# Side chain by side chain: a minibinder for ribosomal protein bL17

An arginine sits on a loop of bL17, a protein of the bacterial large ribosomal subunit, flanked by a tyrosine and a lysine. The rest of the site consists mostly of strands rich in isoleucine and leucine.

The target: MRHRVKTKKLNRYASHRKALLNNLARSVFESESIITTTAKAKAVRPLVERIITKAKEANSTDLPERRVALNRDINKHFNDRKLVYKIVHEIAPRYENRNGGYTRILKIGYRKGDASELSILQLLPKEE

The starting 63-residue binder: QKYTKEQIEKVKEEIYYLEEALVRVLEKLKYGDPEQKKEKKIIASIVKKRLEKLRKKLEEMQQ

Structure prediction before any mutation:
Amino acid sequence: MRHRVKTKKLNRYASHRKALLNNLARSVFESESIITTTAKAKAVRPLVERIITKAKEANSTDLPERRVALNRDINKHFNDRKLVYKIVHEIAPRYENRNGGYTRILKIGYRKGDASELSILQLLPKEE
Amino acid sequence: QKYTKEQIEKVKEEIYYLEEALVRVLEKLKYGDPEQKKEKKIIASIVKKRLEKLRKKLEEMQQ
Repeated sequence: MRHRVKTKKLNRYASHRKALLNNLARSVFESESIITTTAKAKAVRPLVERIITKAKEANSTDLPERRVALNRDINKHFNDRKLVYKIVHEIAPRYENRNGGYTRILKIGYRKGDASELSILQLLPKEE
Repeated sequence: QKYTKEQIEKVKEEIYYLEEALVRVLEKLKYGDPEQKKEKKIIASIVKKRLEKLRKKLEEMQQ
């Protein structure tokens, strides 16, 4: 009887997909929006929204250890303290009074002769 | 920095496709209700900003 054993190839494939999603999320937070395939936009959207949720908790917690842990957790995706600072202190406050739905996907259409649809994944602008 | 021909062509291809997308979006601004026009204006603005960045990048890649 054969066991299912993870191989180095499977771990490398998962690591490459994780890196792709982290890079897409970085671009969203750096530029407020990205243009990518609709499939990629839908794949990274949950990650972007989870990061915003963590950043909101980092701003609202009274526990210094929790704040540090949340900042470190967010930074695992980017290894970029300046970007994490922006996410926590500039971006997340926009959504203080909202639970989820921090982004939208706007379909652009597809390239001629290409089956892949393009979309914008955008952080919702600040509300007053 | 040195760039390969493949890298330059990839940027040119992205510019071409986004220019075509922009044309289609601008044509659609002639139709639809206010919400549809608002969305198309947002799309056009974002595509224009991306095109500006890509054109500057292409200029740098070619000196």

That arginine is target R111, and the binder faces the site with two helices. None of these binders has been made or assayed, so every structure and outcome is a prediction. Each step modifies the baseline, the best design so far.

## Step 1: A21Y+I43W

Binder A21, in helix 1, grazes target I108, while I43, in helix 2, rests on target L106 and I120. The pair is flagged for a large predicted loss of affinity. No reliable pose emerges. Crowding by the bulky rings is plausible, but neither can be singled out.

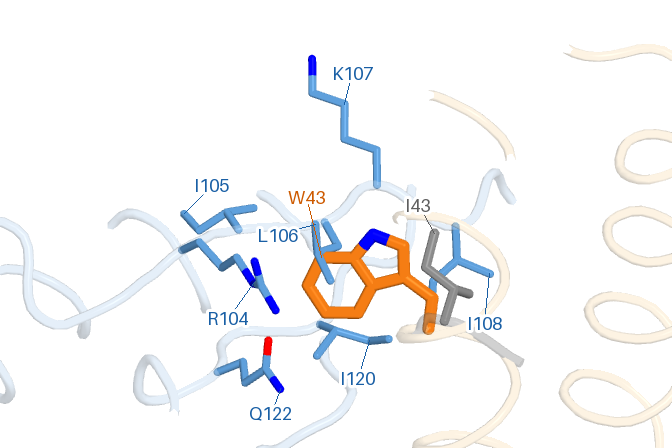
I43W laid onto the earlier pose, with the old side chain gray, the new one orange and target residues, including L106 and I120, blue. Here and below, any dashes link polar atoms that lie close in one sampled model; the text follows the consensus of the predictions, so the two can differ.

## Step 2: L18H

Binder L18, in helix 1, lies against target I35. When L18H enters the baseline, predicted binding declines sharply. The variant cannot be placed with confidence, so contacts offer no explanation. In this particular background, a more polar ring may be a poor substitute for leucine.

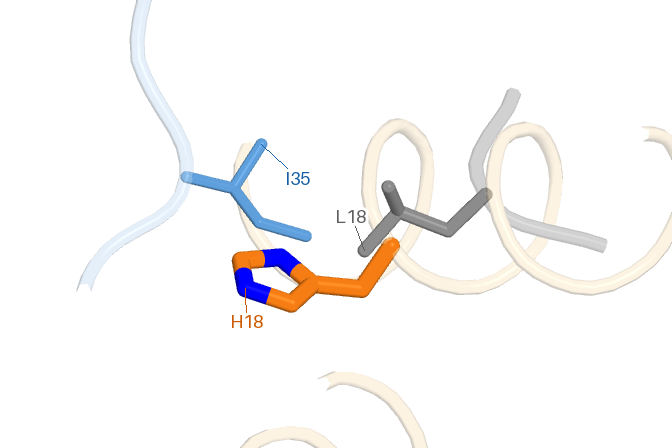
L18H beside target I35.

## Step 3: R24Y+E39I+R50D

Binder R24, in helix 1, brushes target I108 and Y110. In helix 2, E39 meets target L106 and R50 meets target I35. This variant is expected to bind far less tightly than the baseline. With a charge reversal, two charges removed and no dependable pose, the cause stays open.

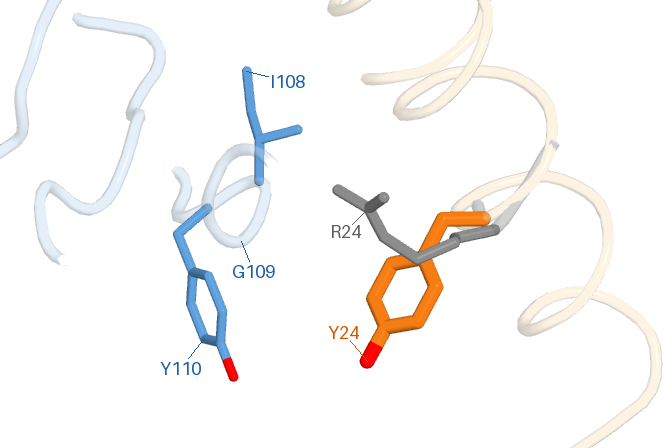
R24Y laid onto the earlier pose, near target I108, G109 and Y110.

## Step 4: E39L

Binder E39 leans on target L106. If E39L is made, the design is predicted to bind worse. The pose is uncertain, leaving the loss unexplained, but a hydrophobic neighbor evidently does not guarantee that leucine will help. The starting design remains the baseline.

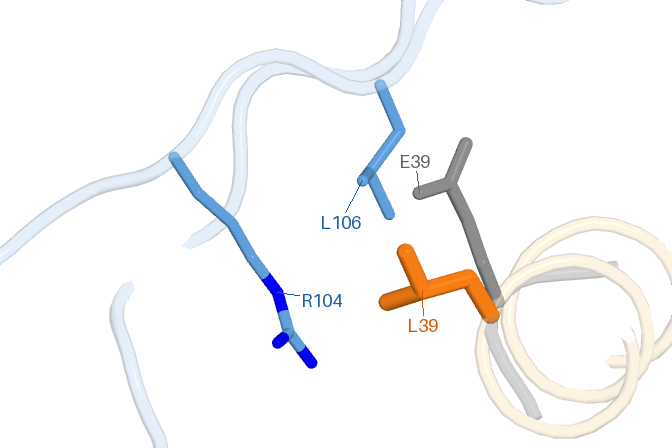
E39L near target R104 and L106.

## Step 5: R50H+K53M

In binder helix 2, R50 contacts target I35 and K53 just reaches target S31. The calculations indicate that R50H+K53M favors complex formation.

H50 hydrogen-bonds to target S33 and sits against I34 and I35, while M53 stays marginal. Binder K49 gains a hydrogen bond to the target S31 backbone, and binder I46 leaves target S33. Histidine probably suits this spot by combining a flat packing surface with polar nitrogens, though its effect is not isolated here. Both replacements are carried forward.

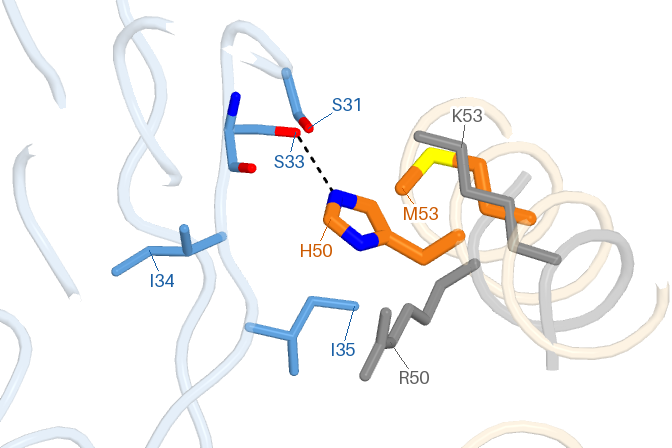
R50H+K53M with target S31, S33, I34 and I35.

## Step 6: I42E

Binder I42, in helix 2, rests against target R104. I42E is flagged for a large predicted drop in affinity. Yet E42 forms a salt bridge with target R104 and a hydrogen bond to Q122, so the contacts do not explain the result. Perhaps these bonds fail to repay the cost of stripping water from a carboxylate. I42 stays.

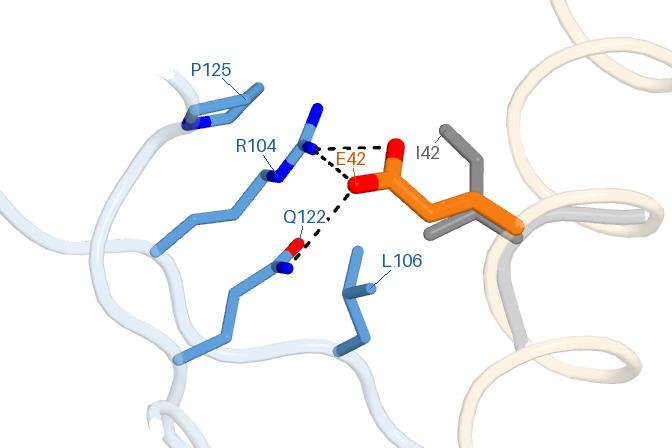
I42E with target R104, L106 and Q122.

## Step 7: Y17D

Binder Y17, in helix 1, lies along target R111. When Y17D is introduced, modelled binding improves. D17 keeps that contact and hydrogen-bonds to the target K112 backbone, while binder A21 settles onto target I108. A small, polar, acidic side chain likely suits this positively charged loop. Y17D joins the baseline.

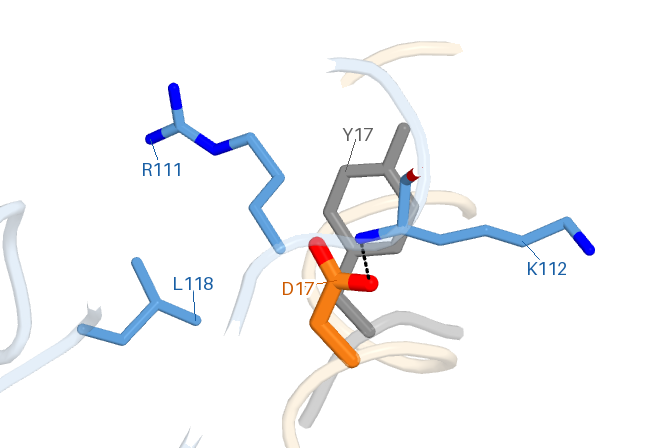
Y17D with target R111, K112 and L118.

## Step 8: D17W+H50F

Binder D17 engages target R111 and K112, and H50 spans target S33 to I35. The double variant is predicted to bind much more weakly. W17 still touches target R111 and F50 still covers its strand, but both hydrogen bonds vanish, as does the packing of binder A21 on target I108. Aromatic bulk seems a poor trade for polar contacts at one or both positions, and the pair is dropped.

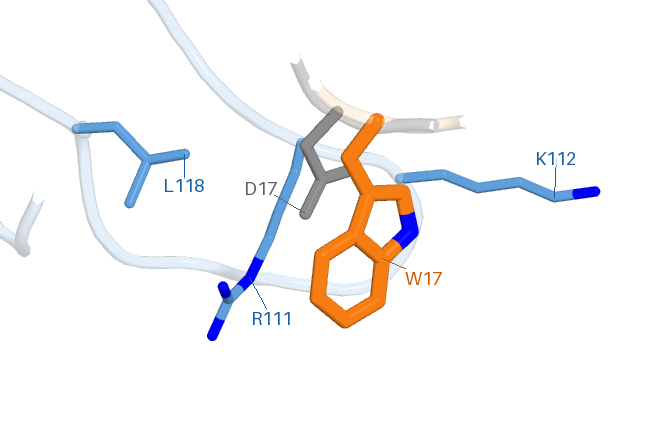
D17W with target R111, K112 and L118.

## Step 9: I43K+A44I

Binder I43 contacts target L106 and I120, while its neighbor A44 has no lasting partner. With both replaced, the design is expected to bind better.

K43 keeps the old contacts, adds target I108 and hydrogen-bonds to the target K107 backbone. Binder V47 also reaches I108, whereas I44 stays unengaged. Lysine plausibly lays its carbon chain across the hydrophobic strands and presents its amine to the backbone, although an indirect contribution from I44 is possible. Both are kept.

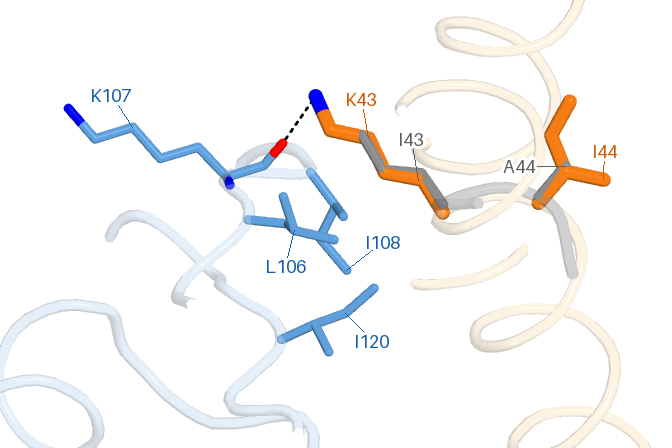
I43K+A44I with target L106, K107, I108 and I120.

## Step 10: D17N+V47I+K49I

Binder D17 meets target R111 and K112. In helix 2, V47 touches target I108 and K49 bonds to the target S31 backbone. The calculations rate this combination about neutral for complex formation.

N17 and I47 retain their packing partners, but the bonds to target K112 and S31 disappear. Binder R24 gains one to the target I108 backbone, so gains and losses may cancel. The baseline stands.

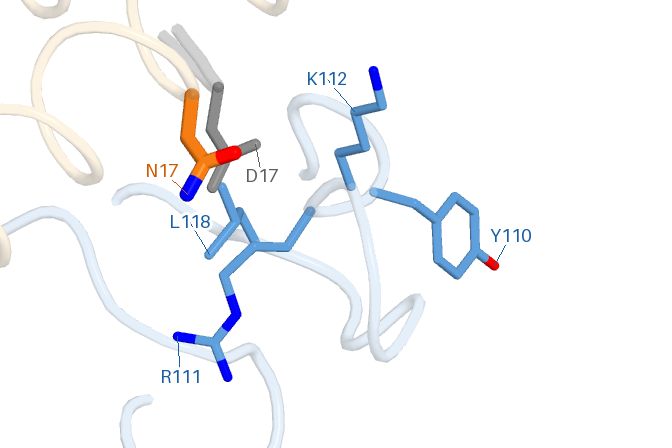
D17N with target Y110, R111 and K112.

## Step 11: Y16Q+L18H+V47I

Binder Y16, in helix 1, rests on target K112, L18 on target I35, and V47 on target I108. The trio is flagged for a predicted affinity gain.

Q16 lets go of the target, H18 holds target I35, and I47 bridges target I35 and I108. Binder D17 swaps its backbone bond for a salt bridge with target R111. Binder R24 bonds to the target I108 backbone and lies against G109.

L18H alone brings a steep predicted loss in step 2, so its effect appears to depend on its surroundings. The larger I47 may supply packing that helps accommodate it. All three enter the baseline, with credit undivided.

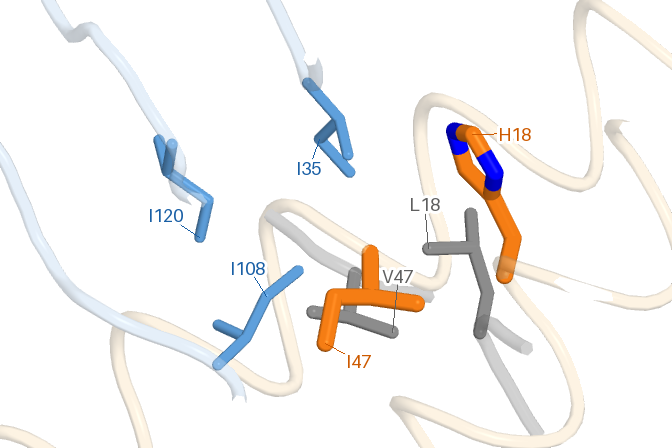
L18H+V47I with target I35, I108 and I120.

## Step 12: Q7E

Binder Q7, early in helix 1, has no persistent target contact. When Q7E is introduced, predicted binding holds steady. E7 is equally detached, presumably too distant for its charge to matter, and is not adopted.

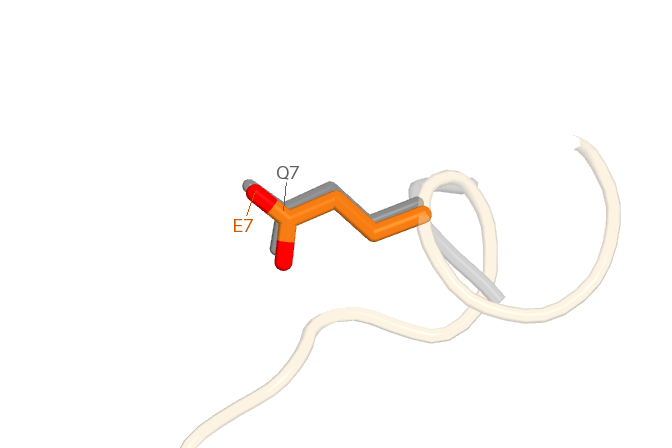
Q7E, with no target residue near enough to draw.

## Step 13: H18I+H50L

Both binder histidines touch target I35. H50 also contacts target I34 and bonds to the side chain and backbone of S33. This variant is expected to bind far less tightly.

The new side chains preserve the packing but cannot hydrogen-bond. Binder R24 also loses target I108 and G109, and binder K49 loses target S31. The missing polar anchors may let the helices shift. Both histidines stay.

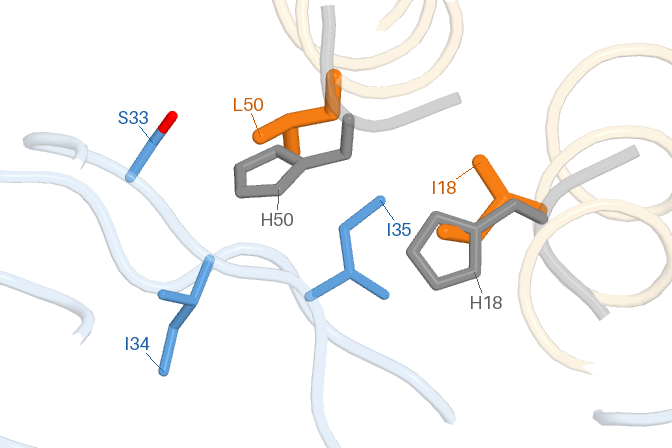
H18I+H50L with target S33, I34 and I35.

## Step 14: D17L+K49H

Binder D17 pairs with target R111, and K49 bonds to the target S31 backbone. If both are replaced, predicted binding is much worse. L17 touches target R111 and L118 without a salt bridge, and H49 disengages. The extra hydrophobic contact apparently cannot cover the polar losses, and neither replacement is kept.

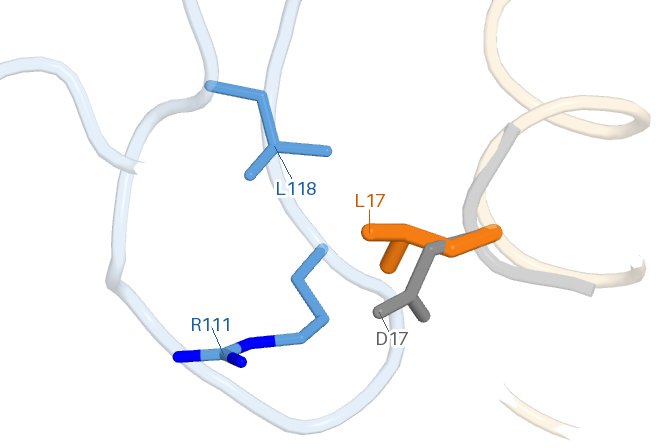
D17L with target R111 and L118.

## Step 15: E20Y+A21M

In binder helix 1, E20 skims target K112 and A21 sits on target I108. The calculations indicate that the pair disfavors complex formation.

Y20 rests on target K112, and M21 spreads over target I108, G109, Y110 and L118. However, binder R24 loses its bonds to the target I108 and Y110 backbones, along with its G109 contact. The added bulk may displace it. The baseline is unchanged.

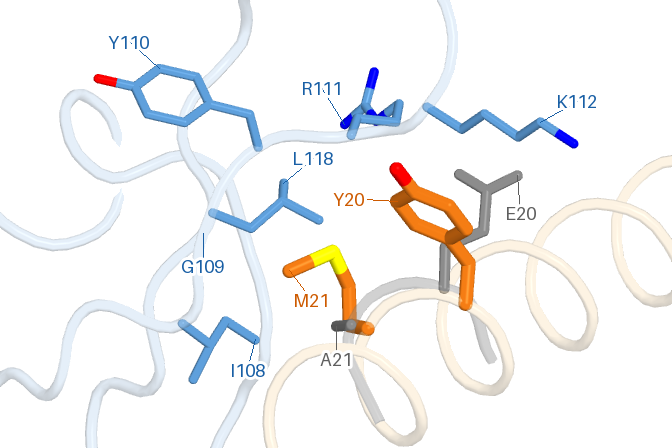
E20Y+A21M with target I108 through K112 and L118.

## Step 16: E13Q+V25T

In binder helix 1, E13 has no regular partner and V25 only grazes target I108. The prediction flags little change in affinity. Neither new residue holds a contact, suggesting that both positions are peripheral. The pair is set aside.

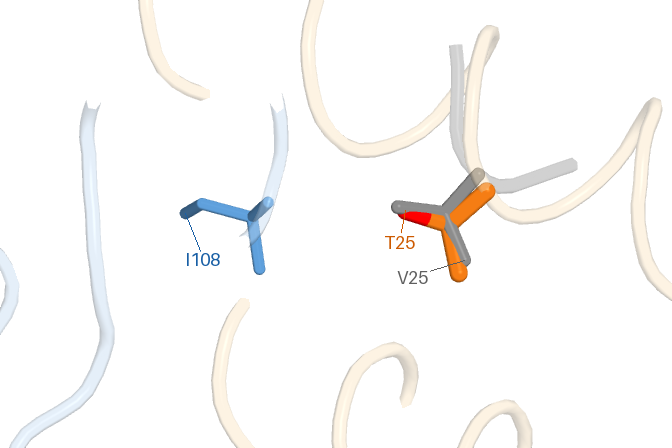
V25T near target I108.

## Step 17: E20Y

Binder E20, at the fringe of target K112, is now replaced alone. With E20Y in place, modelled binding stays about level. Y20 lies against target R111 and K112 without evident benefit and is not retained. This points to A21M, alone or in combination, as the likely problem in step 15.

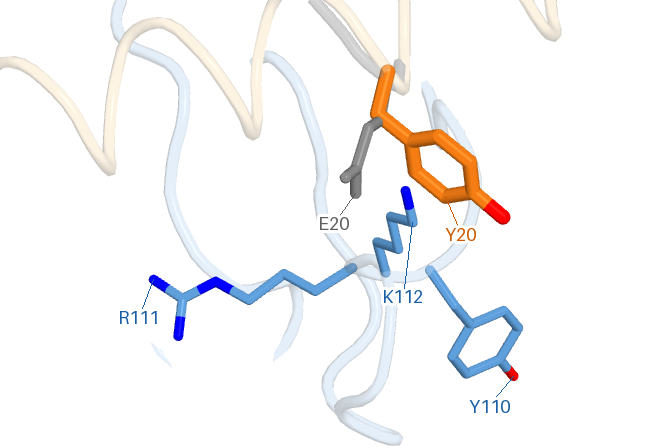
E20Y with target Y110, R111 and K112.

## Step 18: H50I

Binder H50 hydrogen-bonds to target S33 and covers I34 and I35. Taken alone, H50I is predicted to weaken binding greatly. I50 touches the same residues without the hydrogen bonds. Farther away, binder D17 loses its packing on target R111, and binder A21 and R24 lose their hold on target I108. Histidine's bonds may therefore help position the whole binder, and H50 stays.

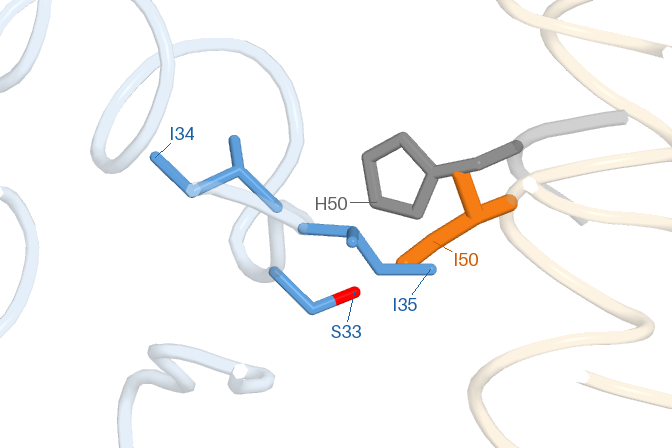
H50I with target S33, I34 and I35.

## The resulting design

The best design comes from step 11 and carries Y16Q+Y17D+L18H+I43K+A44I+V47I+R50H+K53M. It is predicted to bind far better than the start, with a confidently modelled interface.

Its sequence: QKYTKEQIEKVKEEIQDHEEALVRVLEKLKYGDPEQKKEKKIKISIIKKHLEMLRKKLEEMQQ

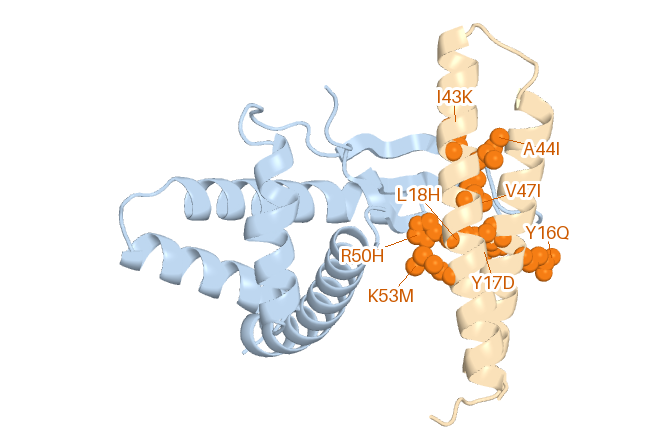
The final complex, with the target pale blue, the binder pale orange and side chains that differ from the start as orange spheres.

## What this target wants

The predictions favor hydrophobic packing edged with hydrogen bonds, many to the target backbone. Binder I46 and I47 supply branched hydrophobic surfaces over target I120, I35 and I108. Histidine at binder position 50 has the clearest support, since every variant that removes it fares much worse. Lysine at 43 similarly combines packing with a polar bond, and binder K49 reaches the target S31 backbone.

On helix 1, the predictions favor a small polar residue at 17, with aspartate pairing with target R111. They also favor a small residue at 21, which likely leaves binder R24 room to reach the target backbone. Histidine at 18 fits against target I35, but is tolerated only in the later background.

They argue against hydrophobic replacements at binder positions 17 and 50, added bulk at 21, leucine at 39 and glutamate at 42. Extra contacts alone are a poor guide, so judge each replacement by what it displaces as well as what it adds.